The target was a response regulator transcription factor from Bradyrhizobium liaoningense.

Target sequence: MAAGRVAICPEISEAIARSRLQDDASVIDTLSPREFEILRMLLDGRSAEEIAAAFNLSPKTVSNYHYAIKSKLGVSSDVELVLFGLRSSLIALVEERKH

Starting nanobody, numbered sequentially along the chain: DVQLVESGGGLVQAGGSLRVSCAASGRTFSNYIMGWFRQAPGKEREFVAAITLFGLSTYYADSVKGRFTISRDSAKNTVYLQMNSLKPEDTAVYYCAAMRPPFDPDRLGPEDFDYWGQGTQVTVSS

The two are predicted to dock like this:
């Protein structure tokens, strides 16, 4: 089959999409409650200082959480972390319009 | 279940180029770090390249840096290794591999990858 000529039927396309959502949820479930709270703040654009203050943590502890969250989600940069949040529906670009 | 199938191996002259592909079937590879390894006769399987789930971070063994490029196409569930400026010492069986999170870029050995293809032979003639 030549590159770019493969047609994917709608039923297979839906199964692939559903599988991705299930995989994202499975990976997110490996986060501790504290890690998930920090992930939400990271995706909300909060600074390390804001996160440290919110949880009464040191900057080093926040840095360790930041690293652990990225590692557990299989990403190695903040750009990828945001892309993960968008793909997994933890954030949506249109939510800013509601404010 | 995840199945990995490599293709595109063959015989190529030194200085030439070759692209190998790894097609993934089954569920999704969207959460997998994908990698390439190789094994020459009488040697241990060694790391060649890895790529993160969105393709924005890539990692290479020093011996292939600047010559090889790993890429992935999520829509096709396929990973590629473009090999340029090939040398006889690049002759090996090339294996596609996949790793589930957690991911540590300092731990990219064979023991860190969960799924393996059967390999494709690349032979570089002098």
């Amino acid at each position: 089959m030549a590159a770019g000529r493969v047609a994917i039927c709608p039923e297979i396309s839906e199964a692939i999409a559903r599988s991705r959502l299930q995989d994202d949820a499975s990976v997110i479930d490996t986060l501790s409650p504290r890690e998930f709270e920090i992930l939400r703040m990271l995706l909300d654009g909060r600074s390390a200082e804001e996160i440290a203050a919110a949880f009464n943590l040191s900057p080093k502890t926040v840095s360790n959480y930041h690293y652990a969250i990225k590692s557990k989600l299989g990403v190695s940069s903040d750009v990828e972390l945001v892309l993960f949040g968008l793909r997994s529906s933890l954030i949506a670009l249109v939510e800013e319009r509601k404010h | 279940d995840v199945q990995l199938v490599e293709s595109g191996g063959g015989l190529v002259q030194a200085g030439g180029s070759l692209r190998v592909s790894c097609a993934a079937s089954g569920r999704t590879f969207s959460n997998y770090i994908m990698g390439w390894f190789r094994q020459a006769p009488g040697k241990e399987r060694e790391f060649v390249a890895a790529i993160t789930l969105f393709g924005l971070s890539t990692y290479y063994a020093d011996s292939v840096k600047g010559r090889f490029t790993i890429s992935r196409d999520s829509a096709k569930n396929t990973v590629y290794l473009q090999m340029n400026s090939l040398k006889p010492e690049d002759t090996a069986v090339y294996y596609c591999a996949a790793m589930r999170p957690p991911f540590d870029p300092d731990r990219l050995g064979p023991e860190d990858f969960d799924y393996w293809g059967q390999g494709t032979q690349v032979t570089v003639s002098s």

All structures and changes in binding described here were predicted, not measured.

## Round 1: T28N and F54Y

Swapping T28N and F54Y into the starting design, the initial reference, caused a large predicted loss. In CDR1, T28 had rested against target R20; in CDR2, F54 had nestled among target V75, E80, L83, F84 and R87. The variant could not be placed reliably. A tyrosine hydroxyl may have suited that partly hydrophobic site poorly, though neither swap was tested alone.

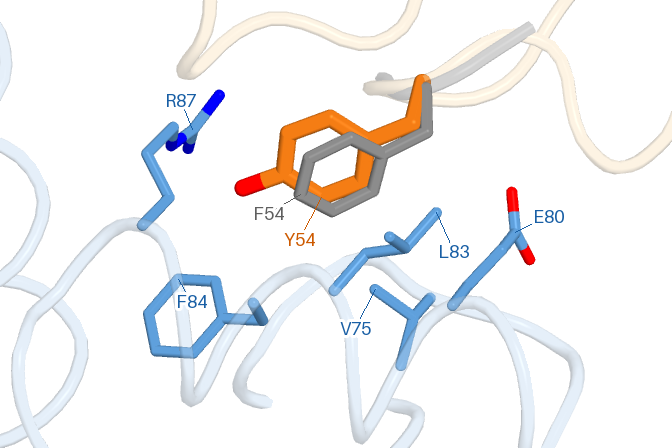
F54Y laid onto the earlier pose near target V75, E80, L83, F84 and R87, with the old side chain gray, the new one orange and target residues blue. Here and below, any dashes link polar atoms that lie close in one sampled model; the text counts only contacts that most of the models share.

## Round 2: P101G and P102F

The CDR3 swaps P101G and P102F produced a large predicted loss. P101 had lain against target L73 and G74, while P102 only grazed target S71 and K72. No dependable binding geometry emerged. Proline restricts the backbone, so replacing both may have loosened the loop.

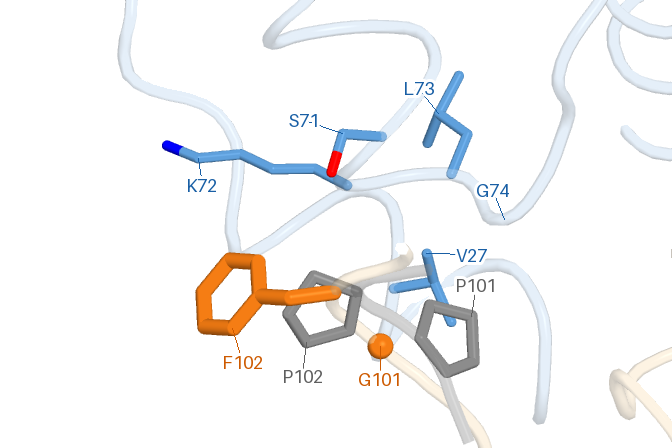
P101G and P102F near target V27, S71, K72, L73 and G74.

## Round 3: P101G and D104I

Pairing P101G with D104I gave a predicted loss. Glycine removed the ring that had met target L73 and G74, and isoleucine could not reproduce the hydrogen bond from CDR3 residue D104 to target Y67. Either could have contributed, but the new contacts were too uncertain to assess.

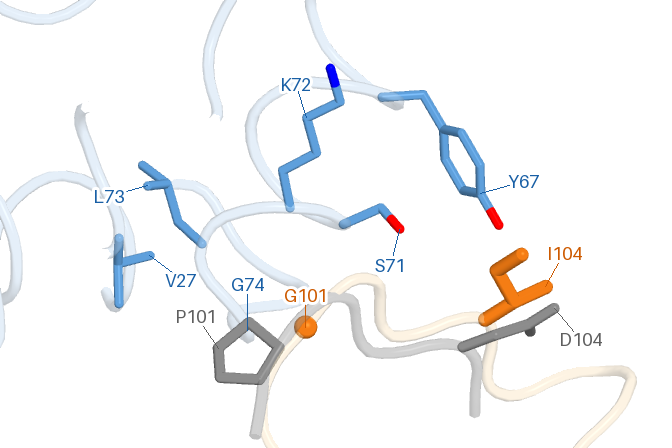
P101G and D104I near target Y67, S71, L73 and G74.

## Round 4: L56E and D104L

A large predicted loss followed L56E and D104L. In CDR2, L56 had leaned on target V79 and E80, so a glutamate there might have been repelled by E80. Leucine at 104 also lacked a group to bond with target Y67. With the variant's position unresolved, both explanations remained tentative.

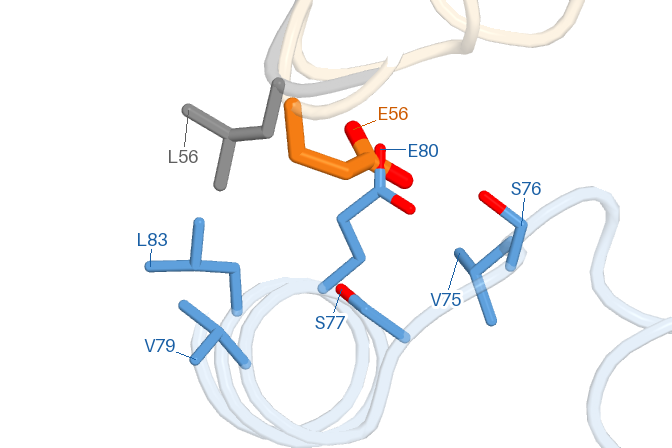
L56E laid onto the earlier pose beside target V79, E80 and L83.

## Round 5: T28Y and S57H

T28Y with S57H led to a large predicted loss. T28 had contacted target R20, and S57 in CDR2 had hydrogen-bonded to target S76. Both swaps put rings in place of small hydroxyl-bearing side chains and may have crowded the interface, although no trustworthy model of the complex was obtained.

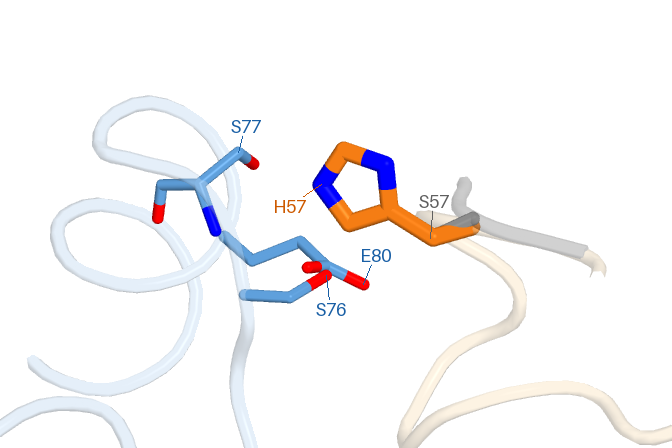
S57H laid onto the earlier pose near target S76, S77 and E80.

## Round 6: P101G and P105R

For P101G and P105R, the result was a large predicted loss, with the binder's placement uncertain. P101 had covered target L73 and G74, whereas P105 in CDR3 only skimmed target Y67. Every variant carrying G101 had lost ground, consistent with excess loop flexibility, but each also carried another swap.

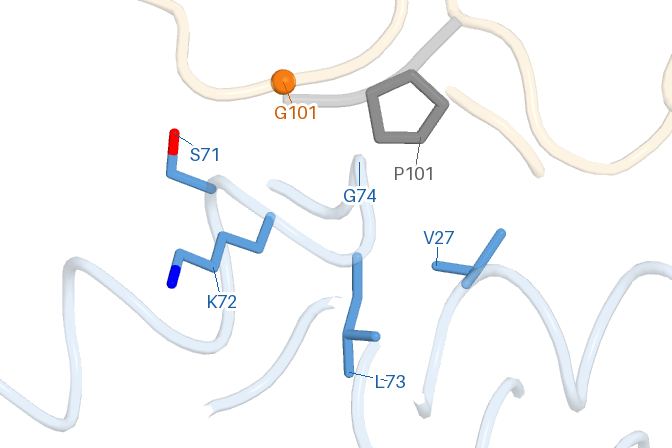
P101G near target V27, S71, K72, L73 and G74.

## Round 7: T28S and L53I

T28S and L53I yielded a predicted gain. Where T28 had rested on target R20, S28 formed a hydrogen bond to target S19 involving the backbone. In CDR2, I53 kept the leucine's contacts with target G74 and V75. The smaller serine may have let CDR1 settle closer, or the branched isoleucine may have steadied CDR2. Both swaps entered the reference.

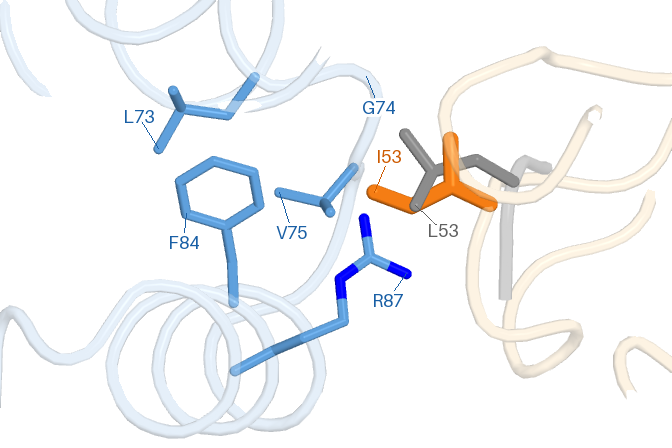
L53I near target L73, G74, V75, F84 and R87.

## Round 8: T52V and D104S

Introducing T52V and D104S brought a large predicted loss. In CDR2, T52 had hydrogen-bonded to target E80, which the similarly shaped valine, lacking a hydroxyl, could not do. D104 only brushed target Y67 in this reference. That made the missing hydroxyl a plausible cause, but the variant had no reliable pose, and a role for D104 in shaping CDR3 remained possible.

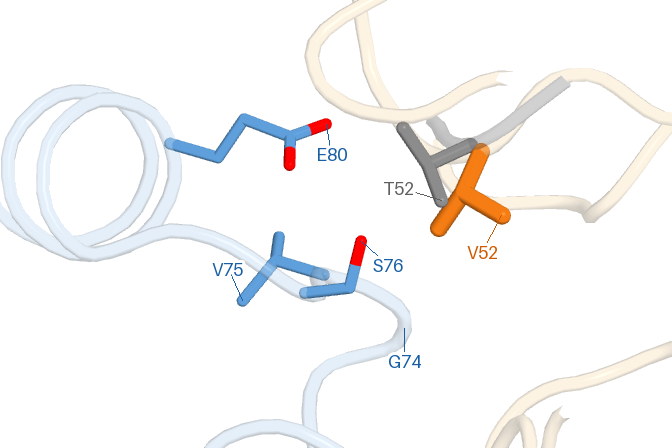
T52V laid onto the earlier pose near target G74, V75, S76 and E80.

## Round 9: P101N and P102V

P101N and P102V left predicted binding about the same, and were not kept. The prolines had sat against target K72, L73 and G74; N101 merely grazed target T30 and K72, and V102 target S71 and K72. Binder S57 lost a hydrogen bond to target E80. In possible compensation, binder S28 bonded to target D23, while binder N31 and I33 gained contact with target V27 and G74, respectively. Neither proline was therefore indispensable.

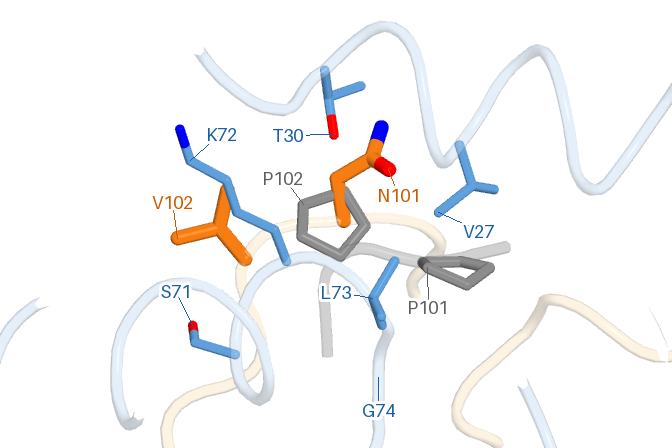
P101N and P102V near target V27, T30, S71, K72, L73 and G74.

## Round 10: S30Y and S57M

The combination of S30Y and S57M incurred a large predicted loss. In CDR1, S30 had hydrogen-bonded to target R20 and R87; Y30 still bonded to both, reaching R20 at its backbone, and also lay against them. M57 touched target S77 but gave up the serine's hydrogen bonds to target S76 and E80. Binder N31 also lost contact with target D23. New contacts from binder T52 and L56 to target E80, and from F103 to target S76, apparently did not compensate.

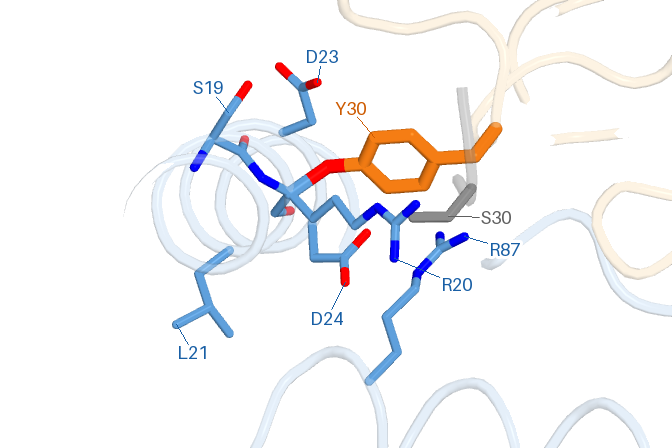
S30Y near target S19, R20, D23, D24 and R87.

## Round 11: Y32V and I33T

Predicted binding was essentially unchanged by the CDR1 swaps Y32V and I33T, which were not retained. Y32 had only skimmed target D23, and V32 made no lasting contact; T33, like I33, grazed target G74. Binder F103 gained contact with target S76 while I53 lost contact with target G74. The peripheral location of 32 and 33 probably explained the tolerance.

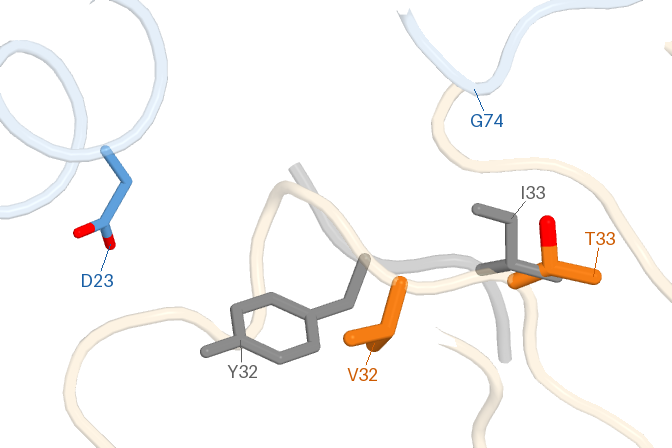
I33T and Y32V near target D23 and G74.

## Round 12: L56F and S57T

L56F and S57T resulted in a predicted loss. F56 preserved the leucine's contacts with target V79 and E80 and extended to target L83. T57 kept the hydrogen bond to target E80 but only pressed against target S76, to which serine had bonded. That bond may have mattered more than the added hydrophobic surface, although the swaps were not separated.

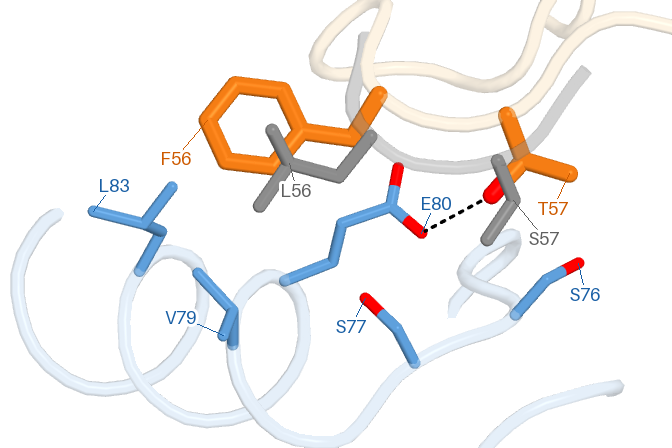
L56F and S57T near target S76, S77, V79, E80 and L83.

## Round 13: N31T and D112E

A predicted gain came from N31T and D112E. In CDR1, T31 preserved the asparagine's contact with target D23 and its hydrogen bonds to target D24 and R87, while adding contact with target V27. Threonine offers a hydroxyl beside a methyl group, which plausibly suited this mixed polar and nonpolar patch. CDR3 position 112 stayed clear of the target with either side chain, though an indirect effect could not be excluded. Both swaps were carried forward.

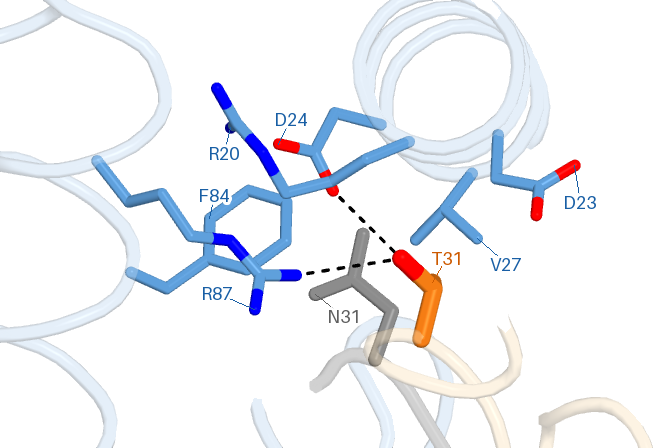
N31T near target R20, D23, D24, V27, F84 and R87.

## Round 14: M99K and D106N

The CDR3 swaps M99K and D106N delivered a predicted gain and joined the reference. Neither position touched the target consistently before or after, so direct contacts did not explain the result. Nearby, binder F103 gained contact with target G74 and S76, and P102 lost contact with target K72. The loop may have shifted, or its more positive charge may have complemented acidic target residues.

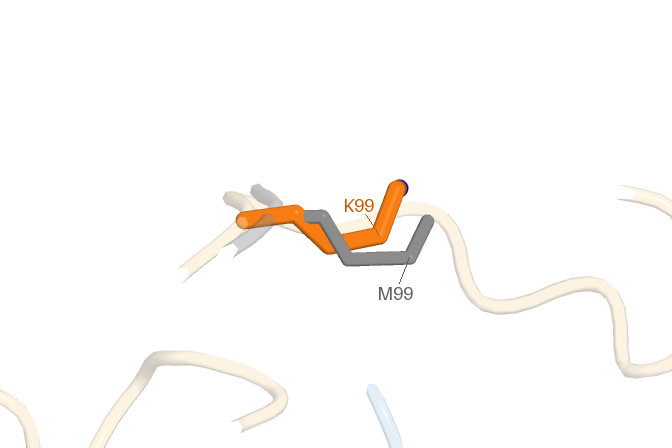
M99K, with no target residue close enough to be drawn.

## Round 15: T31P and R100H

With T31P and R100H came a large predicted loss. P31 still met target D23 but lost the contact with V27 and the hydrogen bonds to D24 and R87. In CDR3, R100 had formed a salt bridge with target D23 and a hydrogen bond to target S26; the shorter, mostly neutral histidine made no stable contact. Binder R27 and S28 also let go of target S19, with S28 bonding to R20 instead. Either swap could have undermined this polar network.

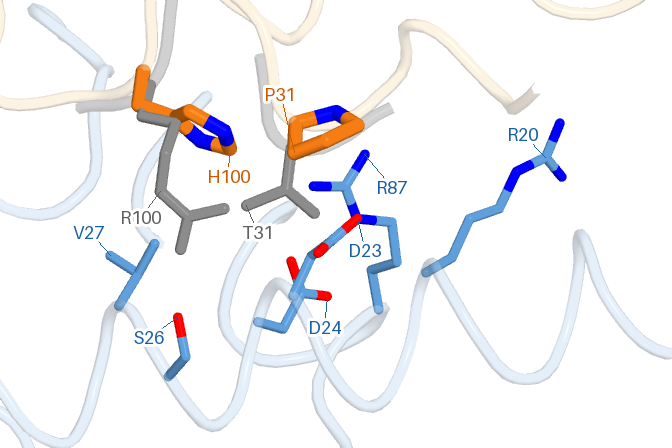
T31P and R100H near target D23, D24, S26, V27 and R87.

## Round 16: I33A and I53A

I33A and I53A gave a large predicted loss. I33 had only brushed target G74, a contact absent with alanine. I53 had fitted against target G74, V75 and F84, with a main-chain hydrogen bond to G74, whereas A53 only grazed G74. Hydrogen bonds from binder T31 to target D24 and R87, and from S57 to target E80, also disappeared. Since position 33 had tolerated threonine, the lost bulk at 53 was the likelier cause.

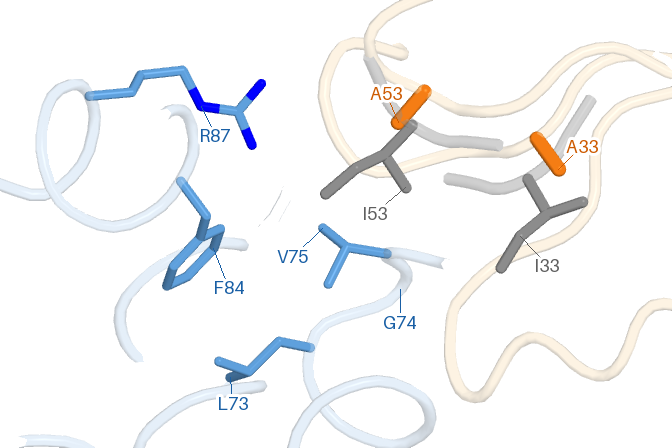
I53A and I33A near target L73, G74, V75, F84 and R87.

## Resulting design

The best design was the reference from round 14, carrying T28S, N31T, L53I, M99K, D106N and D112E. It showed a large predicted gain over the start, and its interface was modelled with moderate confidence.

Final sequence: DVQLVESGGGLVQAGGSLRVSCAASGRSFSTYIMGWFRQAPGKEREFVAAITIFGLSTYYADSVKGRFTISRDSAKNTVYLQMNSLKPEDTAVYYCAAKRPPFDPNRLGPEEFDYWGQGTQVTVSS

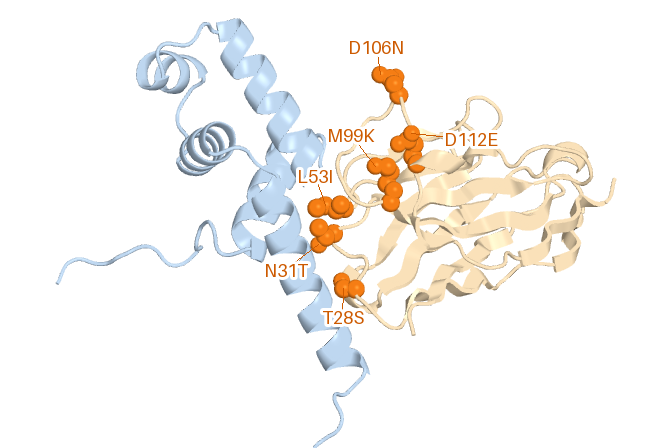
The final complex, with the target pale blue, the binder pale orange and side chains that differ from the start as orange spheres.

## What the predictions favored

Because swaps came in pairs, preferences at single positions were inferred. The predictions favored a hydrophobic CDR2 core: I53 against target G74, V75 and F84, F54 against target V75, L83 and F84, and L56 against target V79. Around it, they favored hydroxyls, with binder T52 and S57 bonding to target E80, and S57 and Y59 to target S76.

Along target residues 16–27 and at R87, the preferred design placed small polar side chains at binder positions 28, 30 and 31, with binder R27 and R100 pairing with target D23. In CDR3, P101 and F103 lay along target residues 71–76, the F103 backbone bonding to S71. Binder positions 32 and 33 appeared more forgiving, and 101 and 102 tolerated asparagine and valine together.

Changes to avoid, each seen in a predicted loss, included rings at binder positions 28, 30, 31 or 57, alanine at 53, tyrosine at 54, glutamate or phenylalanine at 56 and glycine at 101, as well as replacing T52, S57, R100 or D104.